The surface this nanobody covers on its target, a hypersensitive response-inducing protein from leotiomyceta, is a patch of serine-rich strands and the loops beside them. All structures and binding effects described here are computed, not measured.

Target sequence: MKFFMTAVSAAAVASATAVFSVSDFSASCIPHSSQCSYSFGVLQPGTMETTPVQCSKMLTASGTSNLPDVTDGTCENSSRTWTVTRSDAGLVFTVSQQVTPSSFQTGTYTIPADQLAVATQPNAQVESYTGPTSFDLN

Starting nanobody: QVQLVESGGGLVQAGGSLRLSCAASRSVTRILVNGWYRQAPGKQRELVADIFENGIINYADSVKGRFTIARDNAKNTAYLQMNSLKPEDTAVYYCNAFIRLGHYEDLWGQGTQVTVSS

Backbone model:
């Protein structure tokens, strides 16, 4: 006797908590300028933290008006640091936090290249992030 | 819809002063840069001054030491204080802001005329 099993994959109960939650993420180069801006809030889900730590940086564009790599991102009143690295897949965005004198907690998300658009403005073309403003880092 | 409204232009004698204001018609979530540009007849629009969210300020060489840009974040208003005005400063002055309101927008005001008589 064989039962025909419909393989309903039990969706694994997603008990895994993201390393970080990002909110109000924005990234854009500035029209008529050589500068670009990154800004976001970040919090550690599953903790008592309820107010996102604010992180930002304004820096010189890559090439003519492309979002640059960030190697030294910092956050307000926090030990969290962040980086952005351009790759073929998009922008690899990482947040790290020191949890002991010798260990770090790191979360990563690759911003897809198709969410990076060149906005056409009169006399200015600049790269901007056009995707969701909230996402997780794992 | 956000609009930028300039005020404070007019006619002034050389050596005089004017203060331009640029106010957003409603609150915006975030302004990354405010700028003042000017365009004289038959010329291209040129940057006069801008002020970035992080406090960086740039001036055109022709106005350094005479003009001062400032922001009042509580009022979403940018100001251009223009001192020691010269006939060469005669132009239409445009306010610019690059803002985030769900998405990014590069906004321009309608312009205000500044005329400096000798």

Numbering is sequential along each chain rather than by an antibody scheme, and mutations are always in the binder. Each variant is compared with the parent sequence, the best design up to that point.

Problem: Would the p.Arg30Tyr, p.Phe98Leu variant hurt the binder's grip on the target?

Solution: Yes, it is predicted to weaken binding. In the parent, CDR1 Arg30 hydrogen-bonds to target Ser39, and CDR3 Phe98 rests on target Ser28, Ile30 and Pro31. The variant cannot be placed reliably, so its contacts are unknown, and either mutation could be responsible.

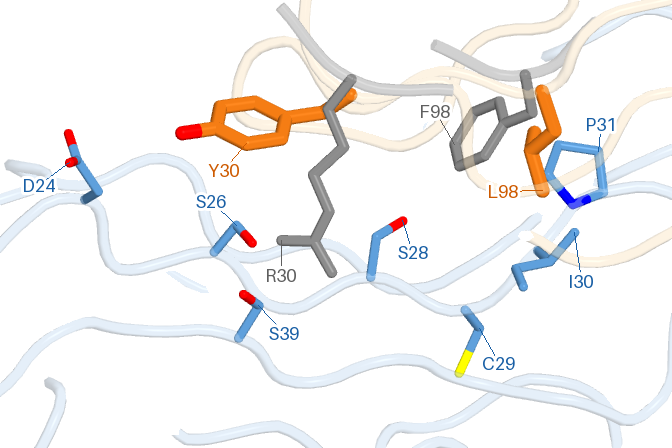
p.Arg30Tyr and p.Phe98Leu overlaid on the parent's pose near target Ser39, Ile30 and Pro31, with old side chains gray, new ones orange and target residues blue. Only one of the repeated predictions is pictured each time, with dashes for its possible hydrogen bonds; the description keeps to bonds found in a majority of the models.

Problem: Characterise the binding outcome of p.Phe98Arg with p.Asp106Asn.

Solution: Greatly impaired binding is predicted. CDR3 Asp106 normally touches target Pro31 and Gln121 and hydrogen-bonds to target His32. The variant removes its charge and puts a positive one against a largely nonpolar patch at binder position 98. Either might explain why no dependable pose emerges.

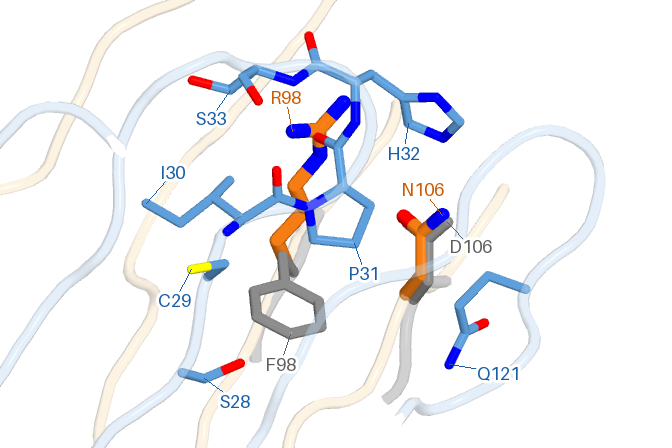
p.Phe98Arg and p.Asp106Asn overlaid on the parent's pose near target Ile30, Pro31 and His32.

Problem: Predict the outcome of p.Arg30Leu with p.Phe98Tyr on complex formation.

Solution: Complex formation is predicted to be favoured. Leu30 gives up the bond to target Ser39 and only grazes target Ser26. Tyr98 keeps a ring on target Ile30 and Pro31 and adds a hydrogen bond to target Ser28, a plausible benefit, though not one tested alone. Binder Glu53 also gains a bond to target Ser37. Both mutations enter the parent sequence.

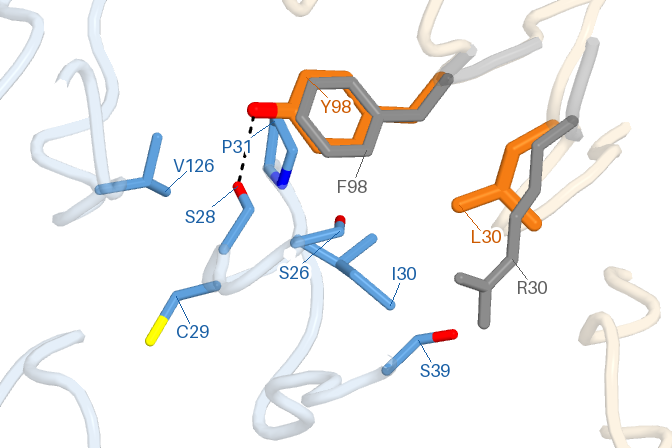
p.Arg30Leu and p.Phe98Tyr with target Ser26, Ser28, Ile30 and Pro31.

Problem: How does binding shift, if at all, with p.Arg100Tyr and p.Tyr104Phe?

Solution: It shifts upward in the prediction. In CDR3, Arg100 bonds to the backbone of target Phe25, whereas Tyr100 just brushes Phe25 and Thr133. Phe104 loses the tyrosine's bonds to target Ser26 and the Ala27 backbone but lies against Ala27, Ser28 and Ser128. Binder Leu32 gains contact with target Ser37 as binder Glu53 loses its bond there. These contacts do not readily explain the gain. Both mutations are carried forward.

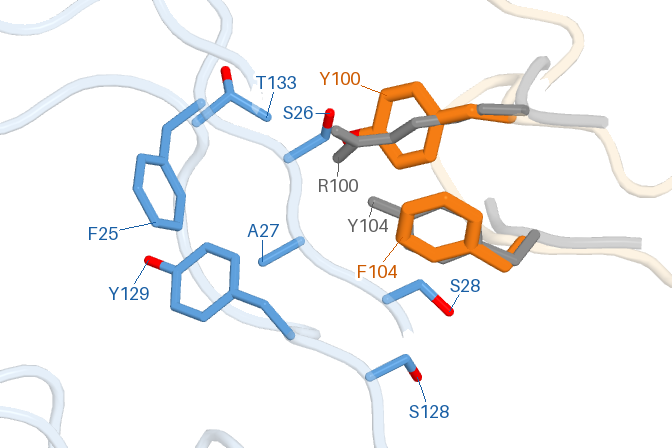
p.Arg100Tyr and p.Tyr104Phe with target Phe25, Ala27, Ser28 and Ser128.

Problem: Would the p.Leu30Gln, p.Ile56Lys variant loosen the binder's grip?

Solution: No, it is expected to improve it. Gln30 turns leucine's glancing contact with target Ser26 into a hydrogen bond, although binder Leu32 leaves target Ser37. Neither isoleucine nor lysine at CDR2 position 56 touches the target steadily. Pairing an amide with a serine is the more visible explanation, but the lysine may contribute. Both are kept.

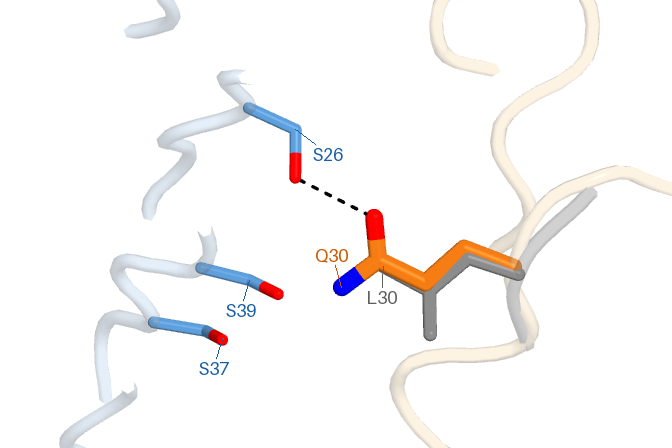
p.Leu30Gln with target Ser26, Ser37 and Ser39.

Problem: Characterise the binding outcome of p.Leu32Ile with p.Glu53Gln.

Solution: Impaired binding is predicted. CDR1 Ile32 touches target Ile30 as leucine does, but neighbouring binder Val33 loses that contact. In this parent, CDR2 Glu53 again bonds to target Ser37 and lies against Met58, while Gln53 hardly reaches either. These losses apparently outweigh new contacts from binder Tyr100 and Phe104 to target Ser26.

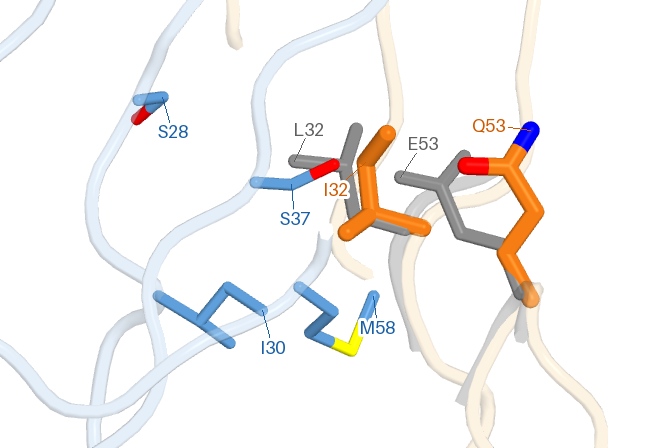
p.Leu32Ile and p.Glu53Gln with target Ile30, Ser37 and Met58.

Problem: Predict the outcome of p.Tyr98Met on complex formation.

Solution: Complex formation is predicted to be strongly disfavoured. Tyr98 covers target Ser28, Ile30 and Pro31 and bonds to the serine, while the methionine variant has no trustworthy pose. This lone mutation suggests that a flexible hydrophobic chain cannot replace the flat ring and its hydroxyl.

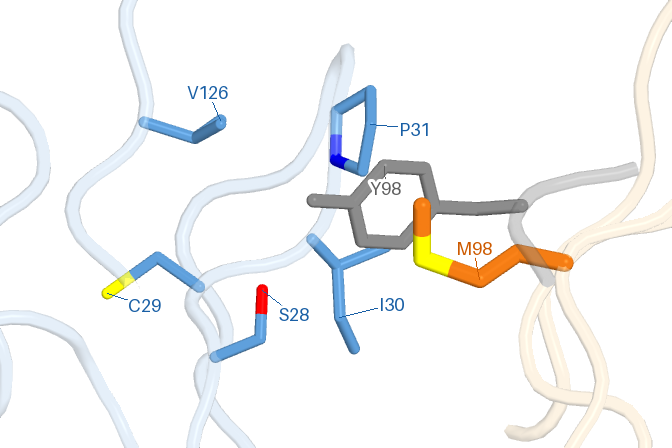
p.Tyr98Met with target Ser28, Ile30 and Pro31.

Problem: Can you tell how binding shifts with p.Leu32Phe and p.Phe104Leu?

Solution: The modelled binding shifts sharply downward. The parent has Leu32 on target Ile30 and Phe104 across target Ala27, Ser28 and Ser128, but the variant's position is uncertain. Crowding at the first site or a missing ring at the second could be the cause.

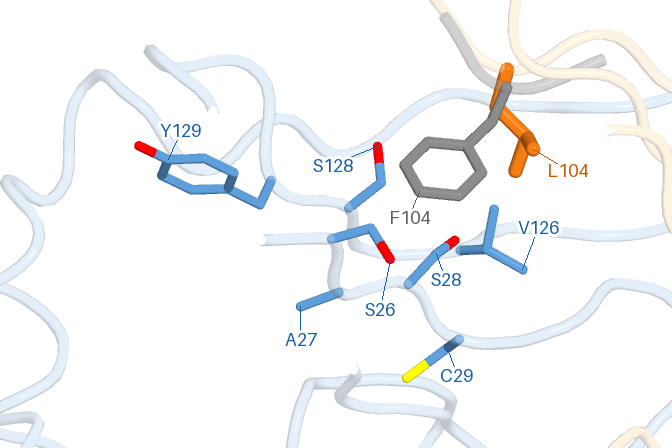
p.Phe104Leu overlaid on the parent's pose near target Ala27, Ser28 and Ser128.

Problem: Would the p.Asp106His variant hurt the binder's grip?

Solution: Yes, it is predicted to weaken binding greatly. Asp106 sits against target Pro31 and bonds to His32, and with histidine in its place no convincing arrangement is found. A compact carboxylate probably partners the target's histidine better than a bulkier, mostly neutral ring.

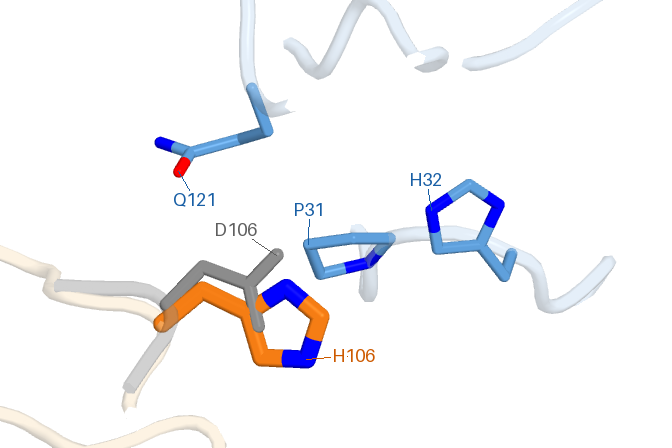
p.Asp106His with target Pro31, His32 and Gln121.

Problem: Characterise the binding outcome of p.Gln30Arg.

Solution: Improved binding is predicted. Gln30 bonds to target Ser26, whereas arginine, longer and richer in hydrogen-bond donors, bridges Ser26 and Ser37. Binder Tyr100 and Phe104 also settle against target Ser26. The starting residue thus returns with different partners, and it stays in the parent sequence.

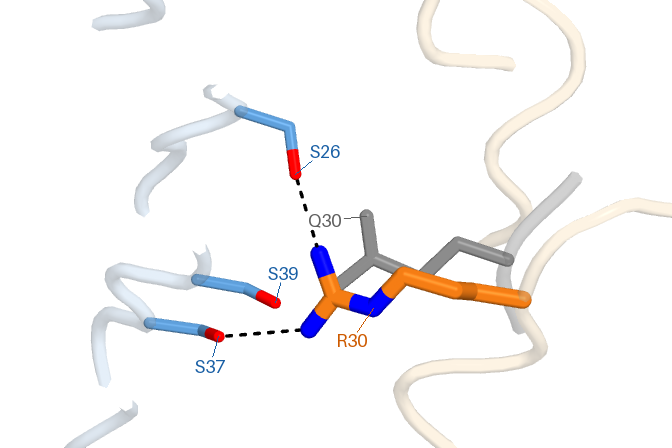
p.Gln30Arg with target Ser26, Ser37 and Ser39.

Problem: Predict the outcome of p.Tyr100Phe with p.Phe104Trp on complex formation.

Solution: Complex formation is predicted to be disfavoured. Phe100 still touches target Ser26, and Trp104 keeps the phenylalanine's contacts while adding a bond to the target's Ala27 backbone. Binder Leu32 gains target Ser37, and binder Asn54 loses target Met58. The contacts offer no clear reason for the decline.

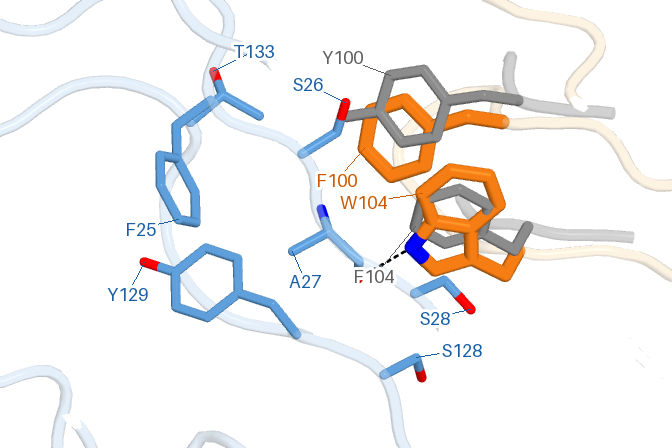
p.Tyr100Phe and p.Phe104Trp with target Ser26, Ala27, Ser28 and Ser128.

Problem: Which way, if any, does binding shift with p.Tyr98Phe and p.Phe104Tyr?

Solution: It is computed to shift downward. Phe98 stays on target Ile30 and Pro31 but loses Ser28. Tyr104 gains bonds to target Ser26 and the Ala27 backbone, while binder Tyr100 comes away from Ser26. The hydroxyl seems more useful at binder position 98 than at 104, though the two effects are not separated.

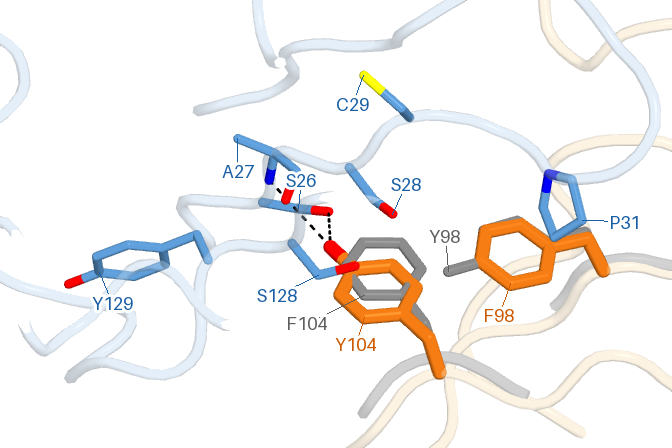
p.Tyr98Phe and p.Phe104Tyr with target Ser26, Ala27, Ser28 and Pro31.

Problem: Would the p.Arg30Gly, p.Phe52His variant weaken the binder's hold?

Solution: Yes, a large loss is predicted. Glycine forfeits the bonds to target Ser26 and Ser37. CDR2 Phe52 spans target Ile30, Ser33, Gln35 and Met58, whereas His52 bonds to Ser33 and keeps Gln35 and Met58 but loses Ile30. New contacts from binder Leu32 to target Ser37, and from binder Lys56 to target Ser34 and Gln35, evidently do not compensate.

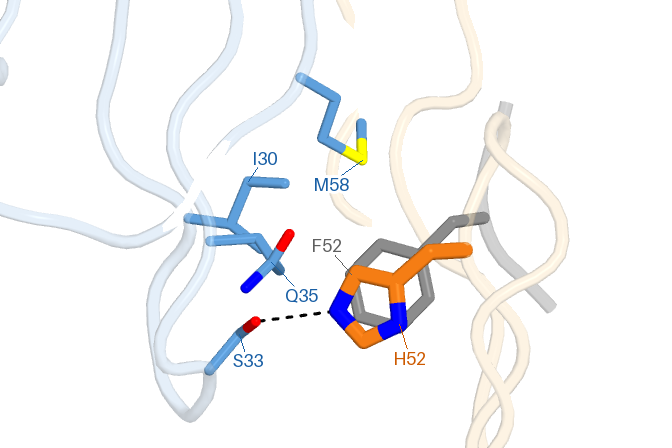
p.Phe52His with target Ile30, Ser33, Gln35 and Met58.

Problem: Characterise the binding outcome of p.Phe52Val.

Solution: Severely impaired binding is expected. Valine retains only target Met58, losing Ile30, Ser33 and Gln35. It is hydrophobic but short, which suggests that this site needs the breadth of the phenyl ring too.

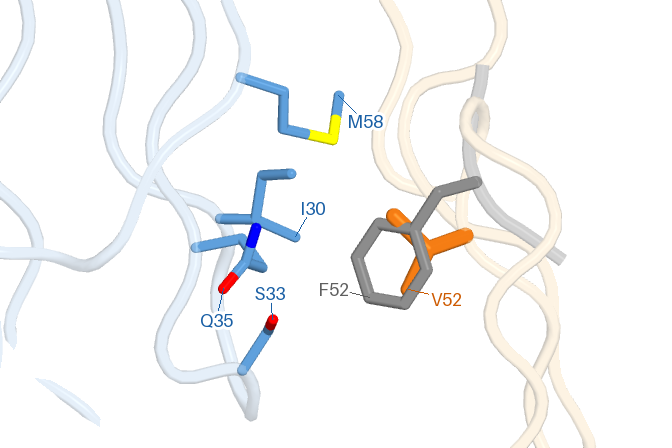
p.Phe52Val with target Ile30, Ser33, Gln35 and Met58.

Problem: Predict the outcome of p.Asn96Arg with p.Tyr98Asn on complex formation.

Solution: Complex formation is predicted to be heavily disfavoured. In CDR3, Asn96 only skims target His32, while Arg96 bonds to the target's Pro31 backbone. Asn98 keeps target Ile30 but loses Ser28 and Pro31. Binder Asp106 and framework Trp108 both lose target His32, and binder Phe104 loses target Ser128. The missing ring or the bulky arginine may unsettle the whole loop.

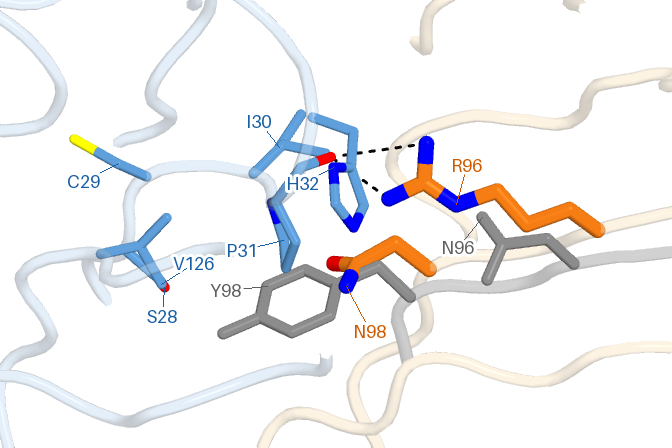
p.Asn96Arg and p.Tyr98Asn with target Ser28, Ile30, Pro31 and His32.

Problem: How does binding shift, if at all, with p.Leu32Asp and p.Asp106Gln?

Solution: It shifts far downward in the model, and no reliable pose remains. The first mutation puts a charge where leucine meets the nonpolar target Ile30. The second removes the carboxylate that bonds to target His32, beside Pro31 and Gln121. Either could be costly.

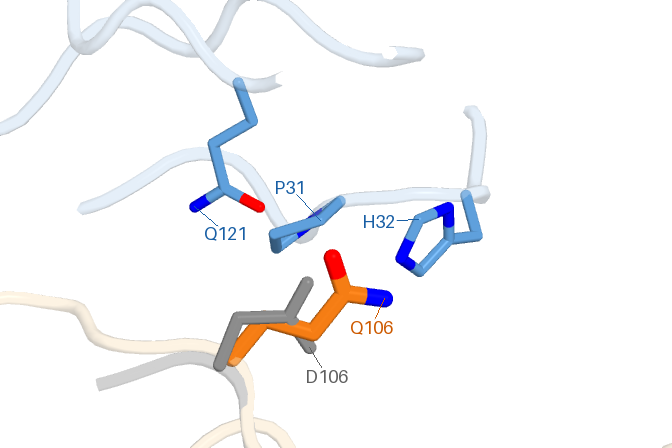
p.Asp106Gln overlaid on the parent's pose near target Pro31, His32 and Gln121.

Problem: Would the p.Phe52Gln, p.Phe104Ile variant hurt the binder's grip?

Solution: Yes, it is predicted to weaken binding markedly. The variant removes one ring from the target's Ile30 and Met58 patch and another from Ser26, Ala27, Ser28 and Ser128. It cannot be positioned with confidence, consistent with both sites preferring aromatics, although their shares are unknown.

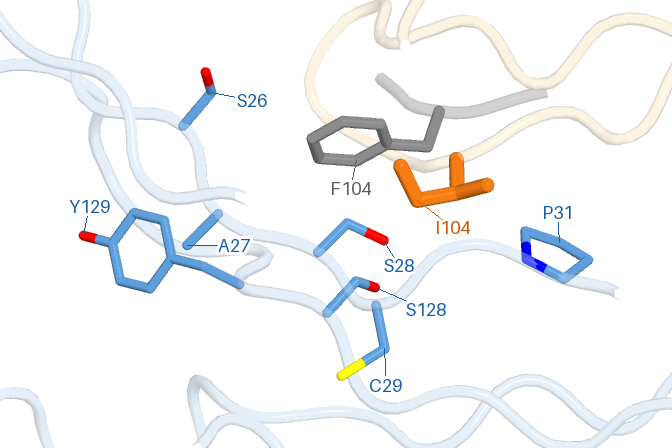
p.Phe104Ile overlaid on the parent's pose near target Ser26, Ala27, Ser28 and Ser128.

The best design overall is the parent sequence established by p.Gln30Arg. It differs from the start by p.Ile56Lys, p.Phe98Tyr, p.Arg100Tyr and p.Tyr104Phe, and is predicted to bind far better, with a confidently modelled interface.

Final nanobody: QVQLVESGGGLVQAGGSLRLSCAASRSVTRILVNGWYRQAPGKQRELVADIFENGKINYADSVKGRFTIARDNAKNTAYLQMNSLKPEDTAVYYCNAYIYLGHFEDLWGQGTQVTVSS

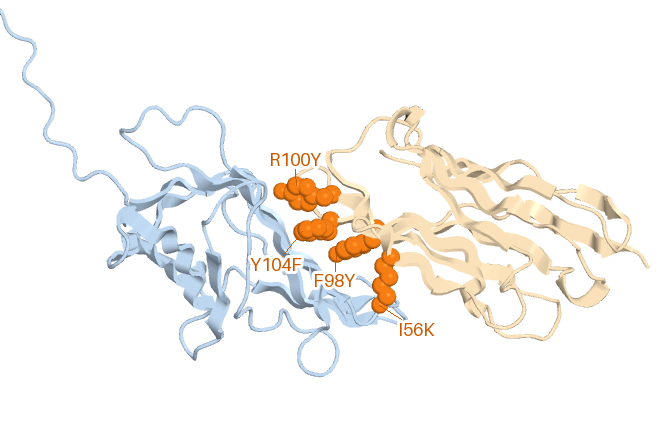
The final complex, with the target pale blue, the binder pale orange and side chains that differ from the start as orange spheres.

The predictions favour a binder that surrounds the target's Ser26 to His32 stretch with aromatic rings and well-placed polar groups. Single mutations give the firmest support: Tyr98 on target Ser28, Ile30 and Pro31, Phe52 between target Ile30 and Met58, Asp106 paired with target His32, and Arg30 bridging target Ser26 and Ser37. Paired mutations also point to Phe104 over target Ala27, Ser28 and Ser128, Tyr100 beside target Ser26, and Leu32 against target Ile30. Binder Val33, Asn54 and Trp108 complete the interface but are never varied.

The predictions argue against non-aromatic side chains at binder positions 52, 98 and 104, against losing the carboxylate at 106, and, more tentatively, against bulk or charge at 32. An added hydrogen bond is no guarantee of a predicted gain, especially when it comes at the cost of packing.